Q: What is the target, and where does the binder sit?

A: It is a glycoside hydrolase sequence from the fungal group leotiomyceta. The site consists of largely hydrophobic strands with flanking helices and loops. All structures and outcomes here are computed predictions, and real binding may differ.

Q: The target sequence is: MSWFTWIALVVALQVVHQVHARAVFAHFMVTNSENYTLTDWEKDMKLAQSAHIDTFALNMAYLDKANDASVAMAFTAANTVGFKLLFSFDYAGNGAWDQAAVIKMIQQYGSNGAYFLCLINLI

The starting 81-residue minibinder is: QRLALAIAGSDGEDAEPAGYEQAKLVREIIKEFPDSFSPEELKALESNADAFSMDDAYFIDLEDFDSVEEIREFNDKIKAQ

A model of the two together, with the target as the first chain:
């Protein structure tokens, strides 16, 4: 009896295929989401999924007032709908990011399950 | 210049270097502060840098499209290549 083994193999091949598949990232300006609710984020992510978008690249200007609350909601929504996010630090909008602030953002969200992982380093 | 590639020095710069600039900035942080991150956080930083520099990552600007259907059709072409 090997059909369970065959199912496990098919699932494993799909995971490997996804690692090598082309990924589409939609740029998303976080400042435009200043007044978003959790439901607004979920709606946008479901719409993105229906368009076959894999990830939002969250564009954030340094010290933008939308960043803290809107990003926290974005990660909650992404985990609920099964969507992915990664950060795009905008150094031109409101000046260069302090390195300490970039570190803090990664420490806060980098281990979140919704943070996009580029799996080219699978071993 | 598309805002979706928003990288340092975007004023008057070509969009293609913007992804490279983001990857460079992230890799500099890893080099200078390697002890500030857990293993999971390092994977996220490396994924950040790799996403902006890998050939199979495609960044789109939703402003360039008129409908969800147009976006889907475009993305399906990319993924079929």
């Amino acid at each position: 009896m090997s059909w369970f083994t065959w199912i496990a193999l098919v699932v494993a091949l799909q995971v490997v295929h996804q690692v090598h598949a082309r990924a589409v990232f939609a740029h998303f300006m976080v400042t435009n989401s200043e007044n978003y609710t959790l439901t607004d984020w979920e709606k946008d992510m479901k719409l993105a999924q229906s368009a076959h978008i894999d990830t939002f690249a969250l564009n954030m200007a340094y010290l933008d007032k939308a960043n803290d609350a809107s990003v926290a909601m974005a990660f909650t929504a992404a985990n609920t709908v099964g969507f992915k996010l990664l950060f795009s630090f905008d150094y031109a909008g409101n000046g260069a990011w302090d390195q300490a602030a970039v570190i803090k953002m990664i420490q806060q969200y980098g281990s979140n399950g919704a943070y996009f992982l580029c799996l080219i380093n699978l071993i | 210049q598309r805002l979706a590639l928003a990288i340092a020095g975007s004023d008057g710069e070509d969009a293609e270097p913007a992804g490279y600039e983001q990857a460079k900035l992230v890799r500099e942080i890893i080099k200078e502060f390697p002890d500030s991150f857990s293993p999971e956080e390092l994977k996220a930083l490396e994924s950040n840098a790799d996403a902006f520099s890998m050939d199979d990552a495609y960044f789109i600007d939703l402003e360039d499209f008129d409908s969800v259907e147009e976006i889907r059709e475009f993305n399906d072409k990319i993924k079929a290549q």

How do they meet?

A: A binder strand pairs with the backbone of target Ala23, Phe25 and His27, while binder helices cover the surfaces alongside it.

Q: What does Q22L/D56Y/D76Q do?

A: It is predicted to weaken binding. Binder Tyr56 gains loop contacts and Gln76 still bonds to target His52, but Leu22 cannot hydrogen-bond to target Phe89's backbone, a possible cause.

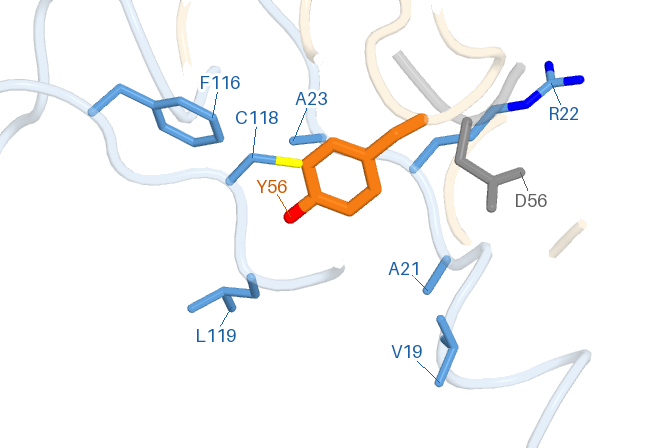
D56Y near target Ala23 and Phe116, with the old side chain gray, the new orange and target residues blue. Each close-up shows one of several predicted models, with close polar atoms joined by dashes; the text goes by what most predictions agree on, which may be fewer bonds.

Q: And I60V/Q81E?

A: It is predicted to be neutral, so the start remains the current lead. Binder strand residue 60 loses target Ala26 and His27, and the terminus loses its bond to target Arg22, without apparent cost.

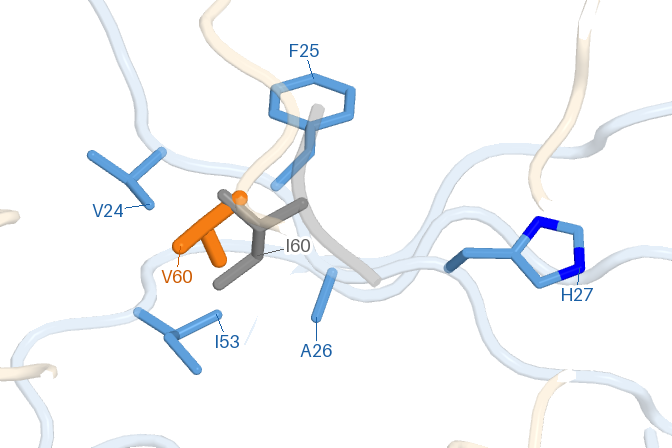
I60V beside target Val24 and Ile53.

Q: What about A4T/A44Y?

A: The modelled interaction gets weaker. Binder position 4 stays off the interface. In helix 3, Tyr44 trades target Tyr115 for Ser111 and Leu117, perhaps too bulky for alanine's place.

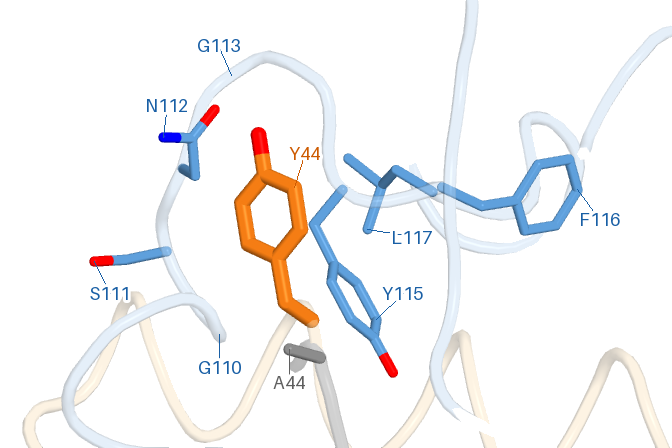
A44Y near target Gly110 and Tyr115.

Q: How does A6D/D50E fare?

A: Predicted binding is unchanged. Binder position 6 has no lasting contact either way, and the longer Glu50 only grazes target Cys118.

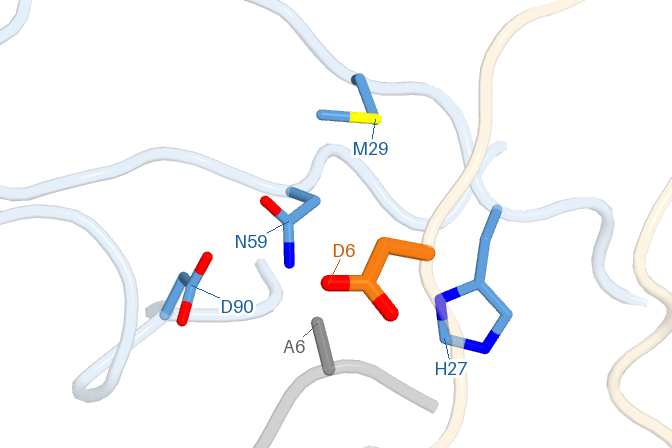
A6D, old binder superposed, near target His27 and Met29.

Q: And D56I/I60Y?

A: This is computed to be strongly unfavorable. The binder shifts, Tyr60 leaves the target, and binder residues 56, 58 and 60 lose their backbone pairing. The ring may not fit where isoleucine lay.

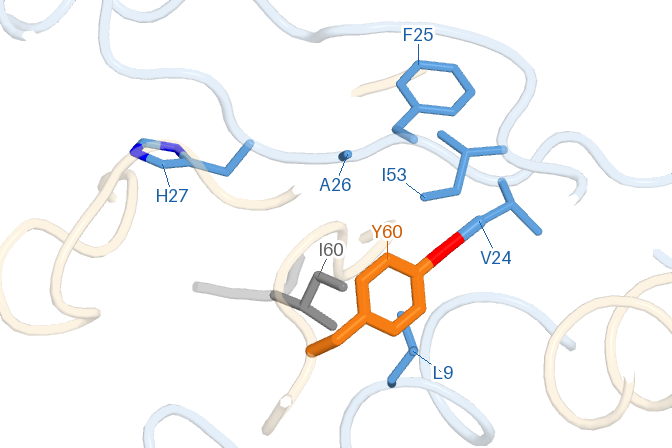
I60Y with target Val24, Ala26 and Ile53.

Q: What happens with S36T/F37L?

A: The modelled interaction holds steady. In this binder loop, Thr36 keeps the backbone bond to target Gln107, while the smaller Leu37 gives up target Ile103 and Ile106.

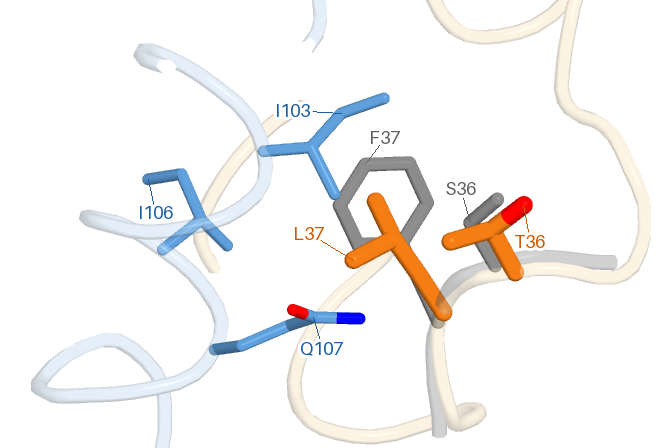
S36T/F37L beside target Ile103, Ile106 and Gln107.

Q: And I7K/S36E?

A: It is predicted to strengthen binding and becomes the current lead. Binder Lys7, in helix 1, merely brushes target Asn32, and Glu36 keeps serine's backbone bond to target Gln107. These contacts do not explain the gain.

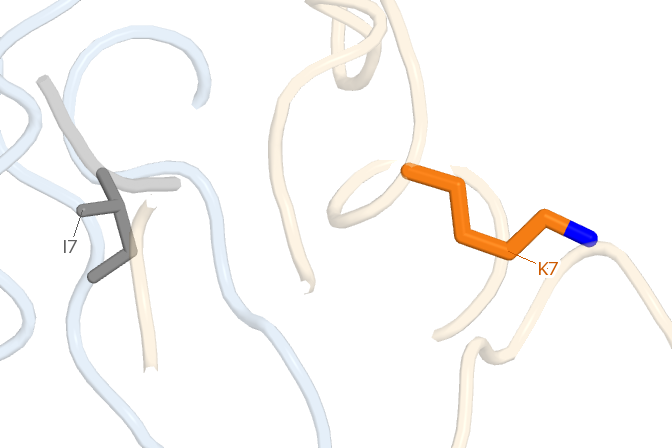
I7K, with the old binder superposed on the new pose.

Q: What does Q22N/F33H/E40K do to that design?

A: It is predicted to be beneficial and is carried forward. The shorter binder Asn22 retains the bond to target Phe89, and Lys40 still meets target Ser111. Binder His33 keeps touching target Ile103 and, along with binder Glu32, now hydrogen-bonds to target Gln99. That polar pairing may help, though no change is isolated.

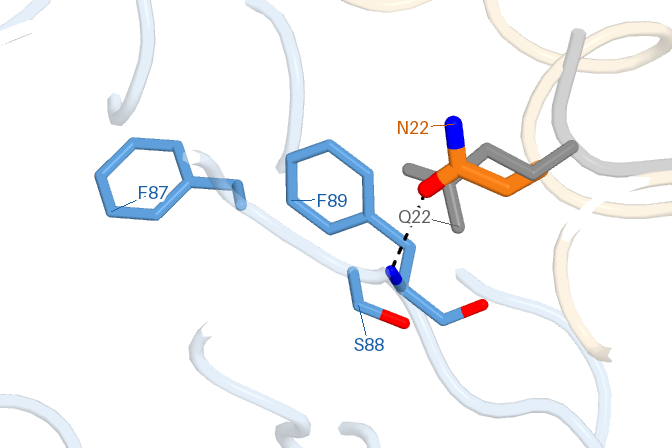
Q22N beside target Ser88 and Phe89.

Q: And D50K/F52M/D76Q?

A: This variant is less likely to bind, by the model. Binder Lys50 and Gln76 contact target Cys118 and His52 respectively, but Met52 loses the ring's packing against target Leu86 and Ser88, plausibly loosening helix 3.

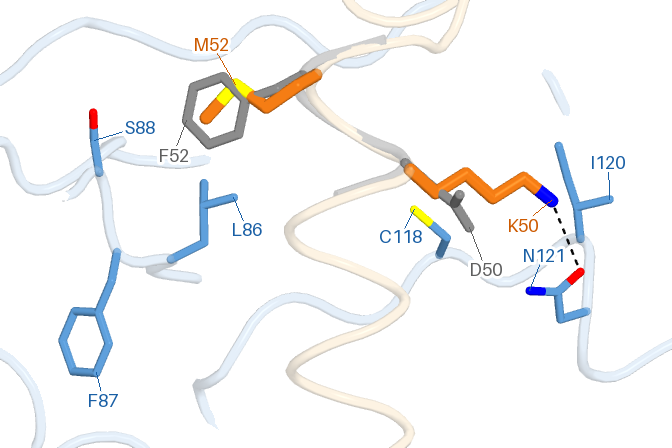
D50K/F52M near target Leu86, Ser88 and Cys118.

Q: How about Q1L/E32R/D76S?

A: The modelled interaction gets much weaker. Binder Leu1 is off the target and Ser76 still bonds to target His52. Arg32 loses glutamate's bond to target Gln99, which may explain only part of the drop.

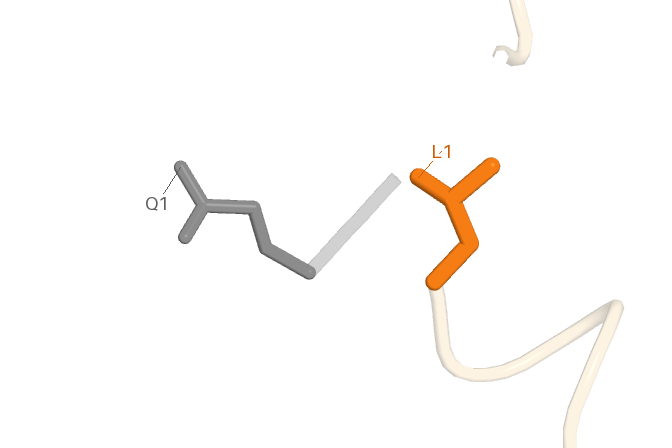
Q1L, with the old binder superposed on the new pose.

Q: And E21Q/I60V?

A: It is computed to be unfavorable. Binder Gln21 still touches target Tyr91, but the shorter Val60 loses target Ile53 and the His27 backbone bond. Valine was tolerated earlier, so any cost seems context-dependent.

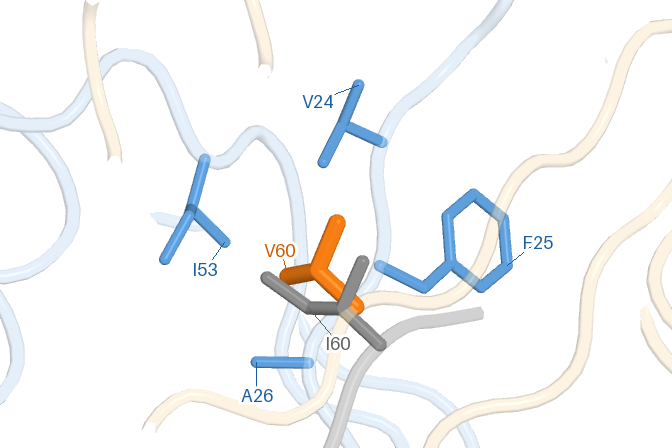
I60V near target Ala26 and Ile53.

Q: What comes of G9F/F59W/R72E?

A: It is predicted to be deleterious. Binder Phe9 adds hydrophobic contacts and Trp59 keeps phenylalanine's partners. In helix 4, Glu72 cannot donate arginine's hydrogen bond to target Ser50's backbone, which may outweigh the added packing.

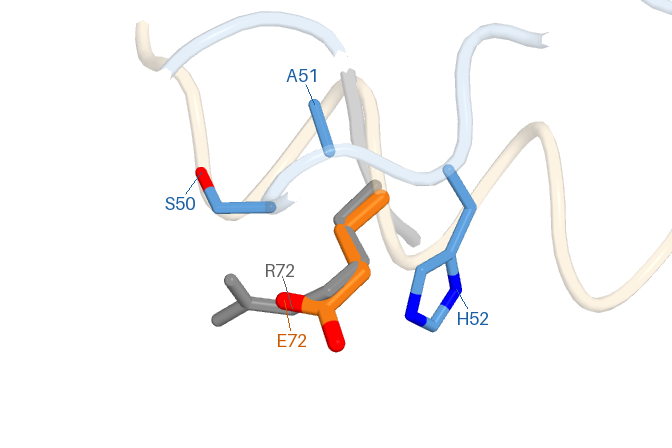
R72E beside target Ser50, Ala51 and His52.

Q: And H33N/A44V/A57G?

A: It is predicted to weaken binding greatly. Binder Asn33 and Val44 keep their partners, while Gly57 loses most contact with target Phe25. Glycine may loosen the strand, or valine crowd helix 3, but the contacts cannot settle it.

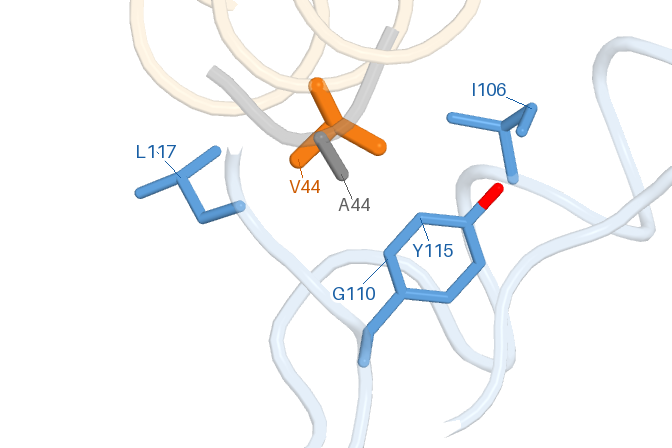
A44V near target Gly110 and Tyr115.

Q: What about D11S/E36Q/L62M?

A: These loop changes are predicted to be neutral. Binder Ser11 hardly reaches the target, while Gln36 adds target Ile103 and Met62 adds target Ile53, without evident benefit.

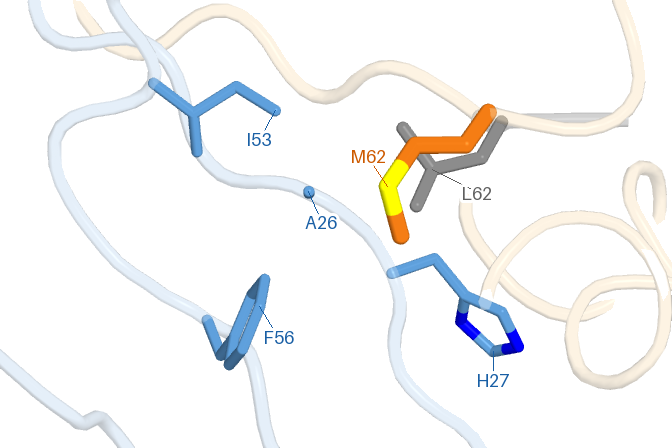
L62M beside target Ala26 and Ile53.

Q: And K43R/Y58W/Q81V?

A: Binding is less likely, by the model. Binder Arg43 gains a bond to target Asn121, and Val81 stays peripheral. Trp58 preserves strand pairing but loses the packing and hydrogen bond with target Arg22, suggesting that tyrosine's hydroxyl-bearing ring suits this spot.

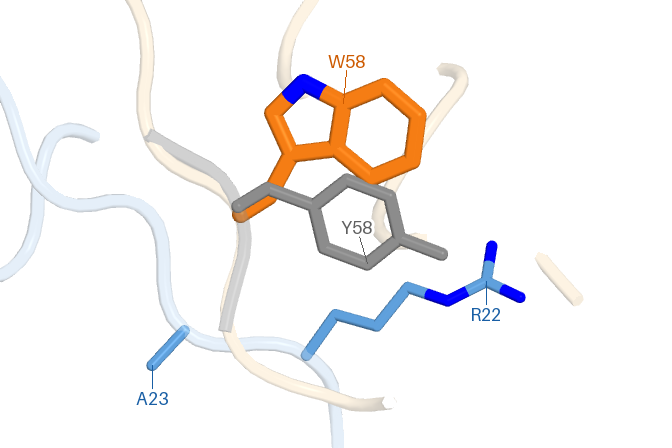
Y58W beside target Arg22 and Ala23.

Q: How does L5M/E32L/H33Y compare?

A: Predicted binding stays level. Binder Met5 leaves target Leu47, Ala48 and Phe56. Leu32 drops its bond to target Gln99 while Tyr33 keeps one, so binder Glu32 appears dispensable here.

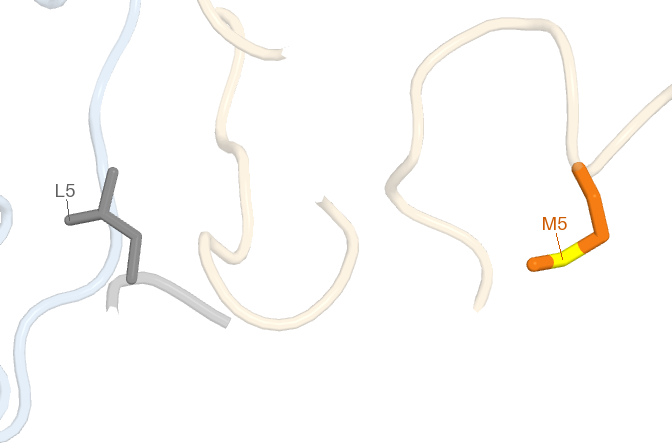
L5M, with the old binder superposed on the new pose.

Q: And G9W/D11N/K43E?

A: The modelled interaction gets weaker. Binder Trp9 lies against target Phe28 and Phe56 and bonds to target Asp44, while Asn11 makes little contact. However, binder Glu43 loses target Asn121, and Ile60 loses its bond to target His27. The large indole may displace the strand's end.

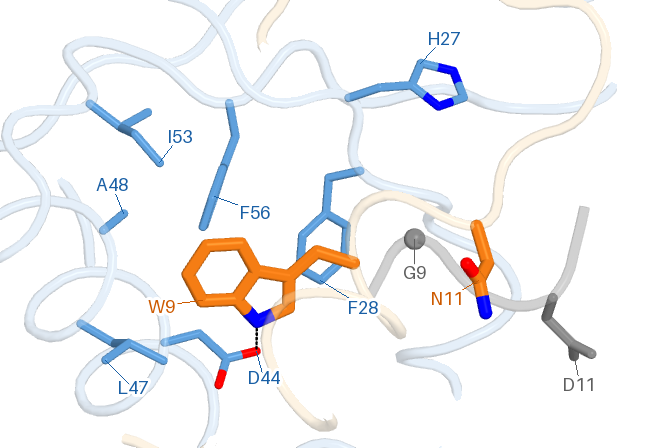
G9W/D11N near target Phe28, Asp44 and Phe56.

Q: What of E41R/L45I/D76Q?

A: It is predicted to be highly deleterious. Binder Ile45 and Gln76 keep their partners, but Arg41 moves from target Ile106 and Gln107 to Gly110. Binder Asn48 and Phe52 also lose contacts, so helix 3 may sit less well.

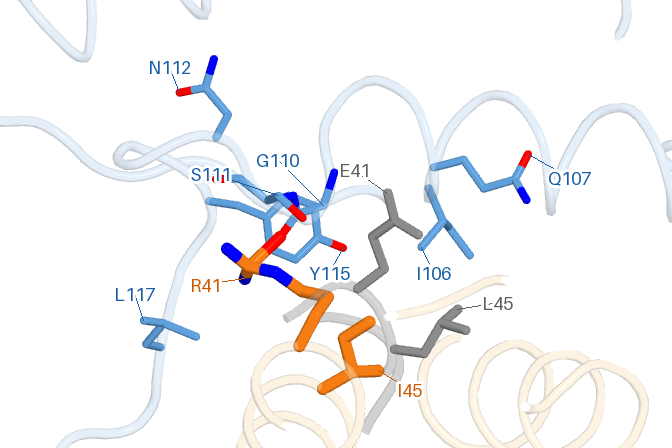
E41R/L45I near target Ile106, Gln107 and Gly110.

Q: And A18Y/N48W/F59M?

A: It is computed to be unfavorable. Binder Tyr18 makes no lasting contact, and Met59 retains target Phe25 and Ala57. Trp48 reaches target Phe89 and Tyr91 but forfeits asparagine's hydrogen bonds to target Phe87 and Tyr115, probably a poor exchange.

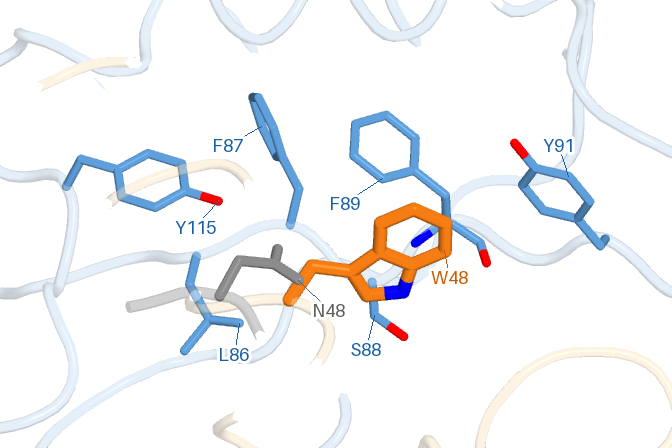
N48W among target Phe87, Phe89 and Tyr115.

Q: Which design is best overall?

A: The predictions favor the one carrying I7K/Q22N/F33H/S36E/E40K: QRLALAKAGSDGEDAEPAGYENAKLVREIIKEHPDEFSPKELKALESNADAFSMDDAYFIDLEDFDSVEEIREFNDKIKAQ

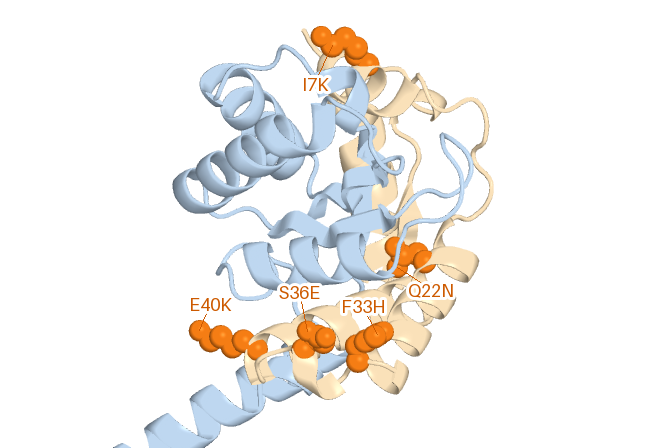
The final complex, with the target pale blue, the binder pale orange and changed side chains as orange spheres.

Q: What does this target want from a binder?

A: The predictions favor backbone pairing across binder residues 56 to 60, with alanine at 57, tyrosine at 58 against target Arg22, and a branched aliphatic side chain at 60. In binder helix 3, they favor Glu41, a small Ala44, a hydrogen-bonding Asn48 and an aromatic Phe52. Donors at binder positions 22 and 72 suit the target's backbone, and a polar ring at 33 suits target Gln99 and Ile103.

They disfavor bulky aromatics at binder positions 9, 44, 48 and 60, especially where new packing costs hydrogen bonds. Since every variant combines changes, each single-position preference is an inference.